# Shaping a nanobody against a Simonsiella thioester hydrolase

The target, a YbgC/YbaW family acyl-CoA thioester hydrolase from Simonsiella muelleri: MSHSIYIHNFHLDGYGHVNNARYLEFLEQARWHYFQQLNMSEILRQIQLVVVHLDIQYRQAIECDETILIDTHILSAQSRRLMLQQIIRLSGSLKIAAQANVTLMPTQNGKTFRLPETVLQKFNQLISQEK

The starting nanobody: QVQLVESGGGLVQAGGSLRLSCAASGSISRFNYVGWYRQAPGKQRELVAVILSDGNTKYADSVEGRSTISSDNAKNTVYLQLSSLKPEDTAVYYCNAIRIRGSPSGETYDYWGQGTQVTVSS

In silico complex, binder last:
């Protein structure tokens, strides 16, 4: 499920390109959009998914007045570990601007938390459908 | 392996219309993006239009308002309707499909058709 973001002047650094830290914010916005489209926003507001690892490759600069498209996929899902892949593309060319692997840990009250079986079953269904 | 076959190109007078078709050998609903590129002689290949898996569409500025991309998932076919054609629309038009596979390396798969020639006479 793709998420679209328009790039404004305030996203740019002093060289006229999107600041590298902004990419992480775009990825987070896309993760919330992805789970909203799966009708899981309410459950995931009760279970805090904390990013514990992020590996990102920057391939092309993003400029003002561009629109980016972010695709999110679940790579694996375990009771205490969720791994996602996210890919940012420029909408005008569909070239990859960045790609990332994001590891999330479900927590509650600062401690690790087991994802409910129903949530795990849904995630595993999505993984199977995307193969 | 998915194969893409374009059709519908040809010679048309300026102001005319064409409908390009891209037939896929497999289900097009599995692709994240299906779209059309074009390449005029001596120029770089450029995106013309794309339809996303959720049905949203994007168009290059040069064809905005003069083109419509649509899909028929039952027929595994994507269409590009071009109208008010201009000589600068003369190019080889290529169908492209992109599938993103969930892997840690971030692999994507690009599939291309052979192209169909569109020639717009003045």
């Amino acid at each position: 499920m793709s998420h679209s973001i328009y790039i404004h002047n305030f996203h740019l650094d002093g060289y006229g390109h999107v600041n590298n830290a902004r990419y992480l914010e775009f990825l987070e916005q896309a993760r919330w959009h992805y789970f909203q489209q799966l009708n899981m926003s309410e459950i995931l507001r009760q279970i805090q998914l904390v990013v514990v690892h992020l590996d990102i490759q920057y391939r092309q600069a993003i400029e003002c007045d561009e629109t980016i498209l972010i695709d999110t996929h679940i790579l694996s899902a375990q009771s205490r570990r969720l791994m996602l892949q996210q890919i940012i593309r420029l909408s005008g060319s569909l070239k990859i601007a960045a790609q990332a692997n994001v590891t999330l840990m479900p927590t509650q009250n600062g401690k690790t938390f087991r994802l409910p079986e129903t949530v795990l079953q849904k995630f595993n269904q999505l993984i199977s459908q995307e193969k | 392996q998915v194969q893409l076959v374009e059709s519908g190109g040809g010679l048309v007078q300026a102001g005319g219309s064409l409908r390009l078709s891209c037939a896929a050998s497999g289900s097009i609903s599995r692709f994240n993006y299906v779209g059309w590129y074009r390449q005029a002689p001596g120029k770089q290949r450029e995106l013309v239009a794309v339809i996303l898996s959720d049905g949203n569409t994007k168009y290059a500025d040069s064809v905005e308002g003069r083109s419509t991309i649509s899909s028929d998932n039952a027929k595994n076919t994507v269409y590009l309707q071009l109208s008010s054609l201009k000589p600068e629309d003369t190019a080889v038009y290529y169908c492209n499909a992109i599938r993103i596979r969930g892997s840690p390396s971030g692999e994507t798969y690009d599939y291309w058709g052979q192209g169909t020639q569109v020639t717009v006479s003045s």

The site lies mostly on the target's strands, where greasy Leu69 and Ile87 mix with polar Asp71, His73, Gln85 and Arg89. The N-terminus, a loop carrying Ser91 and Leu94, and helical Glu130 border it. Residues are numbered sequentially along each chain, without an antibody numbering scheme. All structures and binding effects here come from computation, not experiment.

## Gly102Tyr and Thr108Glu

Together, these CDR3 replacements improve predicted binding. Gly102 only grazes the target, whereas Tyr102 rests against its His73 and Glu130. Glu108 turns threonine's faint contact with the target's Arg89 into a salt bridge. The binder's Ile98 loses contact with Arg89, and its Ile100 with His73. Added surface and charge pairing could both help, but their shares cannot be separated here. Both replacements are carried forward.

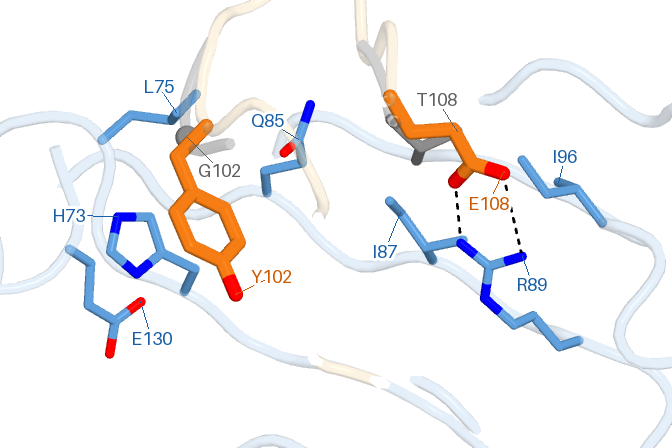
Gly102Tyr and Thr108Glu near target His73, Arg89 and Glu130, with old side chains gray, new ones orange and target residues blue. These views use one predicted model apiece and draw its polar contacts as dashes; only those that persist from model to model count as bonds in the text.

## Ser103Gly

The modelled interface deteriorates sharply with this CDR3 replacement. Ser103 hydrogen-bonds through its backbone to the target's Gln85, while the glycine design cannot be placed reliably. Glycine could make the same bond, so its extra flexibility may be unsettling the loop.

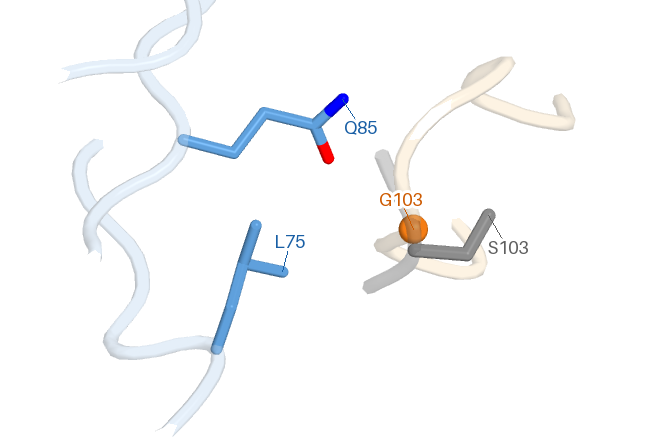
Ser103Gly beside target Leu75 and Gln85.

## Ile100Leu

Moving a side-chain branch in CDR3 greatly reduces predicted binding. Both isoleucine and leucine lie against the target's Asp71 and Ile87, so the contacts do not explain the loss. Leucine's shape may fit this spot poorly.

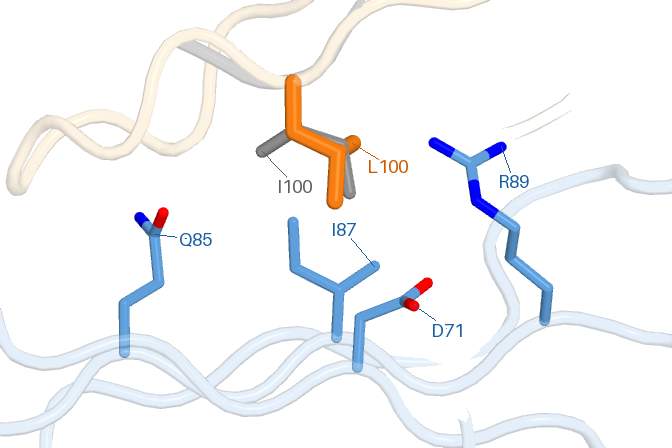
Ile100Leu among target Asp71, Gln85, Ile87 and Arg89.

## Tyr33Leu

Leucine at this CDR1 position makes the modelled interaction much weaker. Tyr33 touches the target's Leu69, Asp71, Arg89 and Leu94, and hydrogen-bonds to Asp71. Leucine, shorter and without a hydroxyl, probably cannot serve this mixed patch, and no dependable binding arrangement emerges.

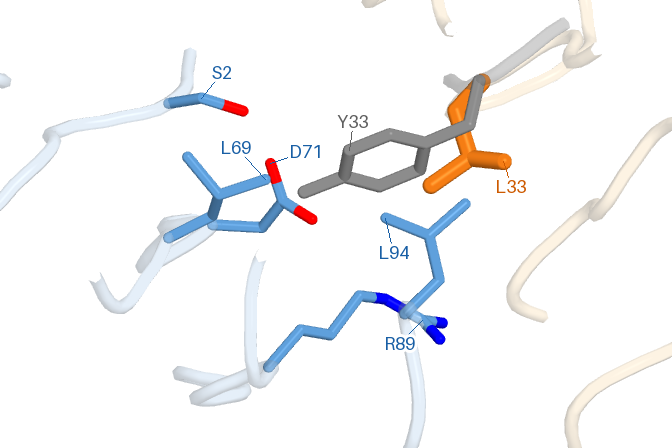
Tyr33Leu with target Leu69, Asp71, Arg89 and Leu94.

## Tyr102Asp

Predicted binding falls steeply with aspartate in this CDR3 position. The ring's contacts with the target's His73 and Glu130 vanish, and Asp102 meets its Ile127 instead. A small acid offers less surface and may be repelled by Glu130.

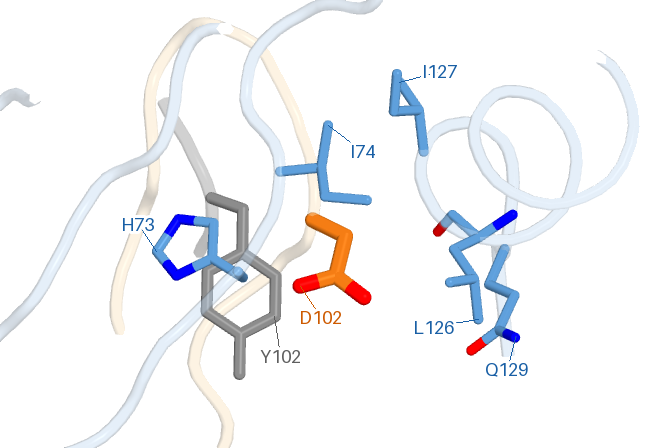
Tyr102Asp near target His73 and Ile127, with the old binder laid onto the new pose.

## Glu108Leu

This CDR3 replacement leaves the modelled interaction far weaker. Leucine cannot form glutamate's salt bridge with the target's Arg89, and the binder's position becomes uncertain. This suggests that the charge pair matters in its own right.

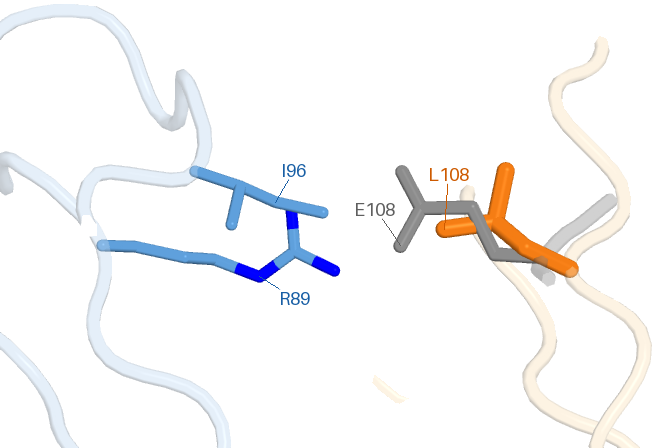
Glu108Leu near target Arg89 and Ile96, with the variant laid onto the earlier design's pose.

## Leu52Arg and Tyr102Phe

Predicted binding is reduced by this pair. In CDR2, Arg52 skims the target's Ser2 and Leu69 as leucine does, and also brushes Ser4. In CDR3, Phe102 retains the contacts with target His73 and Glu130. The binder's Lys58 gains contact with target Ser91, while its Leu47 loses Ser93. Either the added charge or the missing hydroxyl could be responsible, and neither is kept.

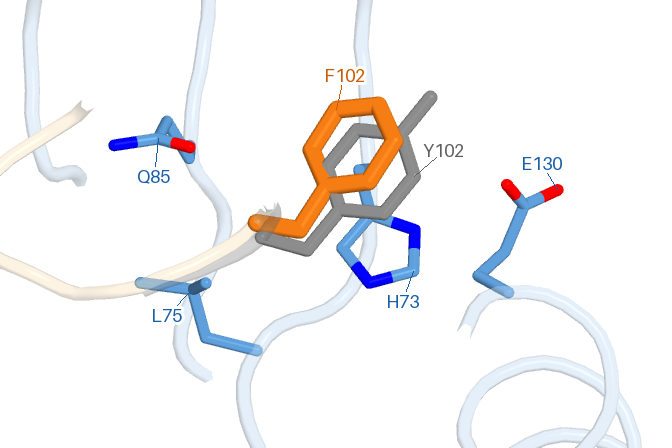
Tyr102Phe with target His73, Leu75, Gln85 and Glu130.

## Val50Tyr

With a larger side chain at this CDR2 position, the modelled interface deteriorates. Tyrosine keeps valine's contact with the target's Leu94, reaches Leu69, and hydrogen-bonds to both the backbone and side chain of Ser91. These gains leave the outcome unexplained, though crowding is possible. Valine stays.

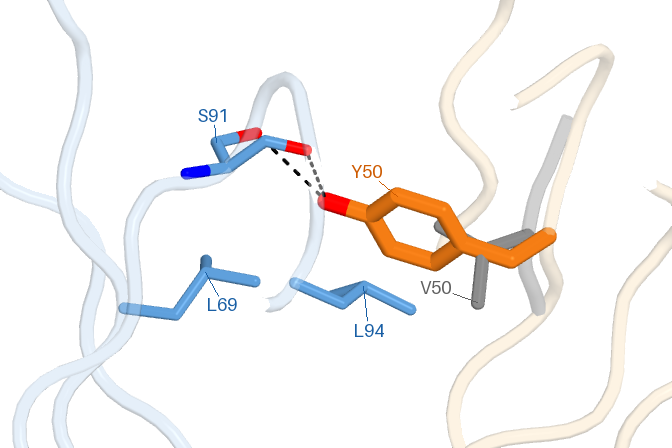
Val50Tyr beside target Leu69, Ser91 and Leu94.

## Lys58Tyr

The modelled interaction gets stronger with this CDR2 replacement. Lysine's hydrogen bond to the target's Ser4 gives way to a ring lying against Leu69 and Ser91. Covering that partly greasy surface seems to outweigh both this loss and that of the bond from binder Tyr37 to the backbone of target Ser93. Tyr58 joins the best design so far.

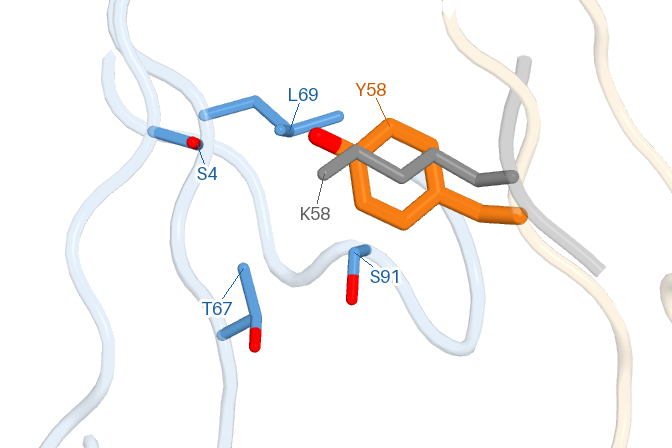
Lys58Tyr among target Ser4, Thr67, Leu69 and Ser91.

## Ile100Gly

Removing this CDR3 side chain leaves predicted binding essentially unchanged. Isoleucine's contacts with the target's Asp71 and Ile87 are exchanged for a backbone hydrogen bond to His73. The binder's Asn32 and Tyr33 gain bonds to target Asp71 and Ser2 respectively, and its Arg101 meets His73. Meanwhile, binder Tyr102 leaves Glu130, and Ser103 and Pro104 lose their backbone bonds to the target.

Glycine may let the loop settle into an equally workable arrangement that leucine cannot reach. With no net gain, Ile100 stays.

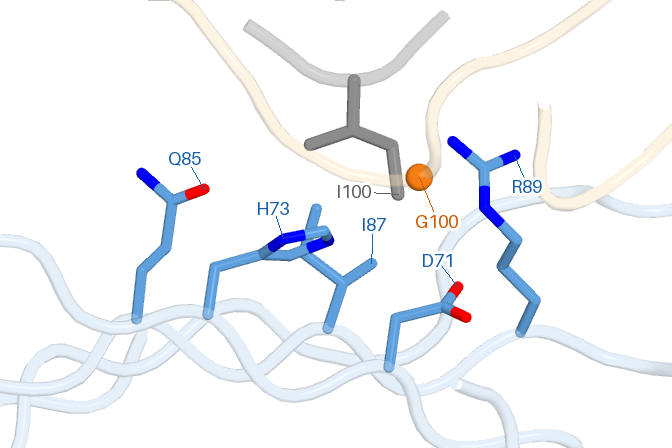
Ile100Gly with target Asp71, His73, Gln85 and Ile87.

## Tyr33Trp

A bigger ring in CDR1 sharply reduces predicted binding. Tyrosine's contacts, including its bond to the target's Asp71, give way to a complex that cannot be modelled with confidence. Tryptophan may be too wide, with its hydrogen-bond donor in an unsuitable place.

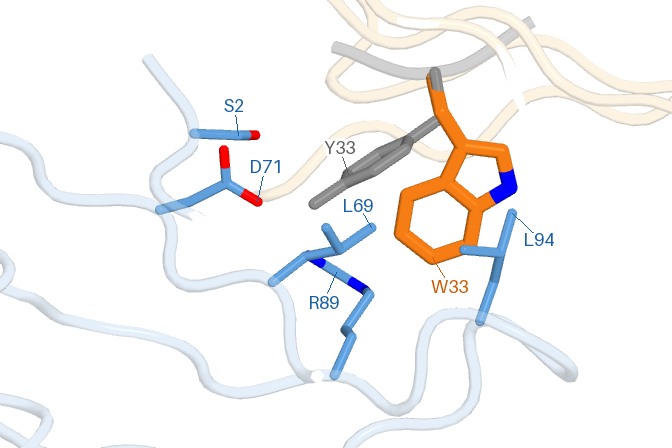
Tyr33Trp near target Leu69, Asp71, Arg89 and Leu94.

## Tyr33Phe

The modelled interface deteriorates badly when just the hydroxyl is removed. Phe33 still touches the target's Arg89 and Leu94, but loses Leu69 and all contact with Asp71. The hydroxyl's bond to Asp71 probably helps seat the whole ring.

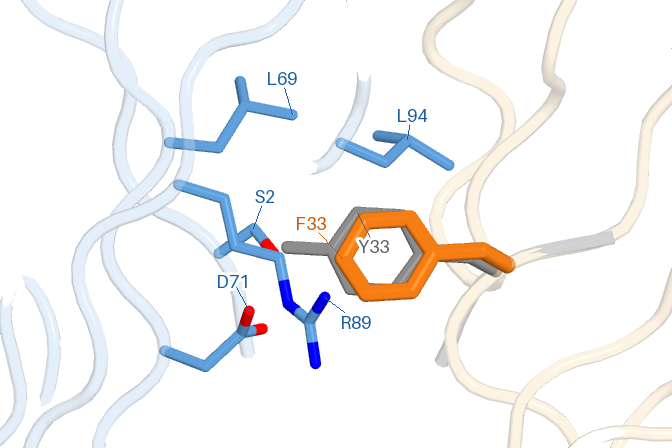
Tyr33Phe amid target Leu69, Asp71, Arg89 and Leu94.

## Asn56Arg

Predicted binding is improved by arginine at this CDR2 position. Asparagine has no lasting contact with the target, whereas Arg56 hydrogen-bonds to the backbone of its Ser2. The binder's Asp54 also gains contact with target Met1, and its Tyr102 with Gln85. Arginine's length likely brings the N-terminus within reach, and the replacement is carried forward.

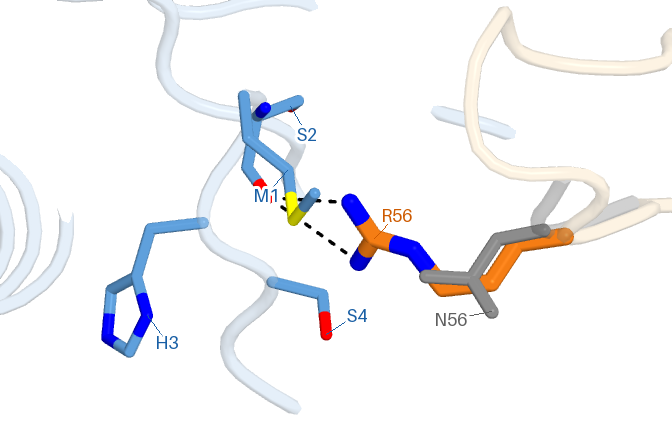
Asn56Arg beside target Met1, Ser2, His3 and Ser4.

## Tyr33Ala and Tyr58Phe

These replacements in CDR1 and CDR2 make the modelled interaction much weaker. No reliable placement remains to preserve Tyr33's contacts around target Asp71, or Tyr58's with Leu69 and Ser91. The earlier results at position 33 make alanine the likely cause, but the effect of Phe58 alone is unknown.

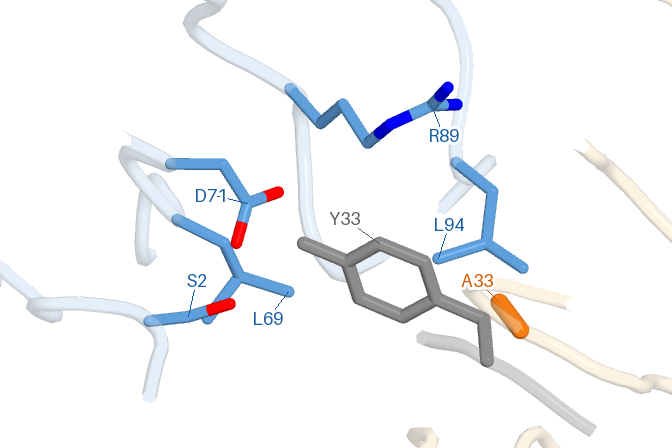
Tyr33Ala with target Leu69, Asp71, Arg89 and Leu94.

## Asn32Thr

Threonine at this CDR1 position reduces predicted binding. Both side chains only brush the target's Asp71, with threonine also grazing Ser2. Binder Tyr33 gains a bond to target Ser2, and Arg99 one to the backbone of Lys131. However, binder Ile100 swaps Ile87 for His73, and Tyr102 and Ser103 both lose Gln85. The cost may therefore be indirect, through a shift in CDR3.

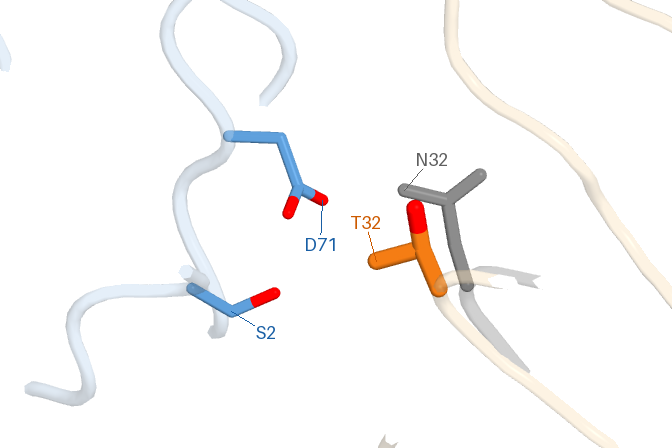
Asn32Thr near target Ser2 and Asp71.

## Arg56Thr

Shortening this CDR2 side chain greatly reduces predicted binding. Arginine's bond to the backbone of target Ser2 disappears, as does binder Asp54's contact with Met1. Like asparagine, threonine makes no persistent contact and is probably too short.

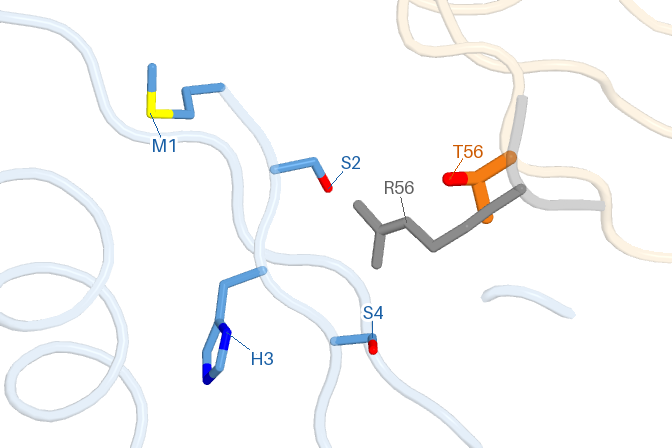
Arg56Thr beside target Met1, Ser2, His3 and Ser4.

## What this target wants

The best design overall carries Asn56Arg, Lys58Tyr, Gly102Tyr and Thr108Glu. Its interface is modelled with confidence, and its predicted binding is greatly improved over the start.

Its sequence: QVQLVESGGGLVQAGGSLRLSCAASGSISRFNYVGWYRQAPGKQRELVAVILSDGRTYYADSVEGRSTISSDNAKNTVYLQLSSLKPEDTAVYYCNAIRIRYSPSGEEYDYWGQGTQVTVSS

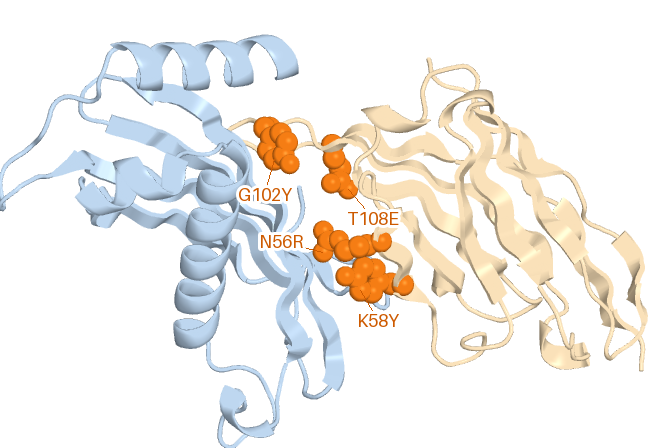
The final complex, with the target pale blue, the binder pale orange and side chains that differ from the start as orange spheres.

The predictions favor tyrosine at binder position 33, supplying both a ring for the target's Leu69, Arg89 and Leu94 and a hydroxyl for Asp71. In CDR2, they favor a long hydrogen-bond donor, Arg56, for the target's N-terminal backbone, and Tyr58 over Leu69 and Ser91. In CDR3, they favor Tyr102 against the target's His73, Gln85 and Glu130, and acidic Glu108 opposite Arg89. Binder Ser103 and Pro104 add backbone bonds to target Gln85 and Asn101, while Leu47 and compact Val50 cover Leu94.

The predictions disfavor the other side chains tried at binder position 33, threonine at 32, tyrosine at 50, short side chains at 56, aspartate at 102, glycine at 103 and leucine at 108. Position 100 accepts isoleucine or glycine, but not leucine. Neither chemical similarity nor extra contacts guarantee a better modelled fit to this surface.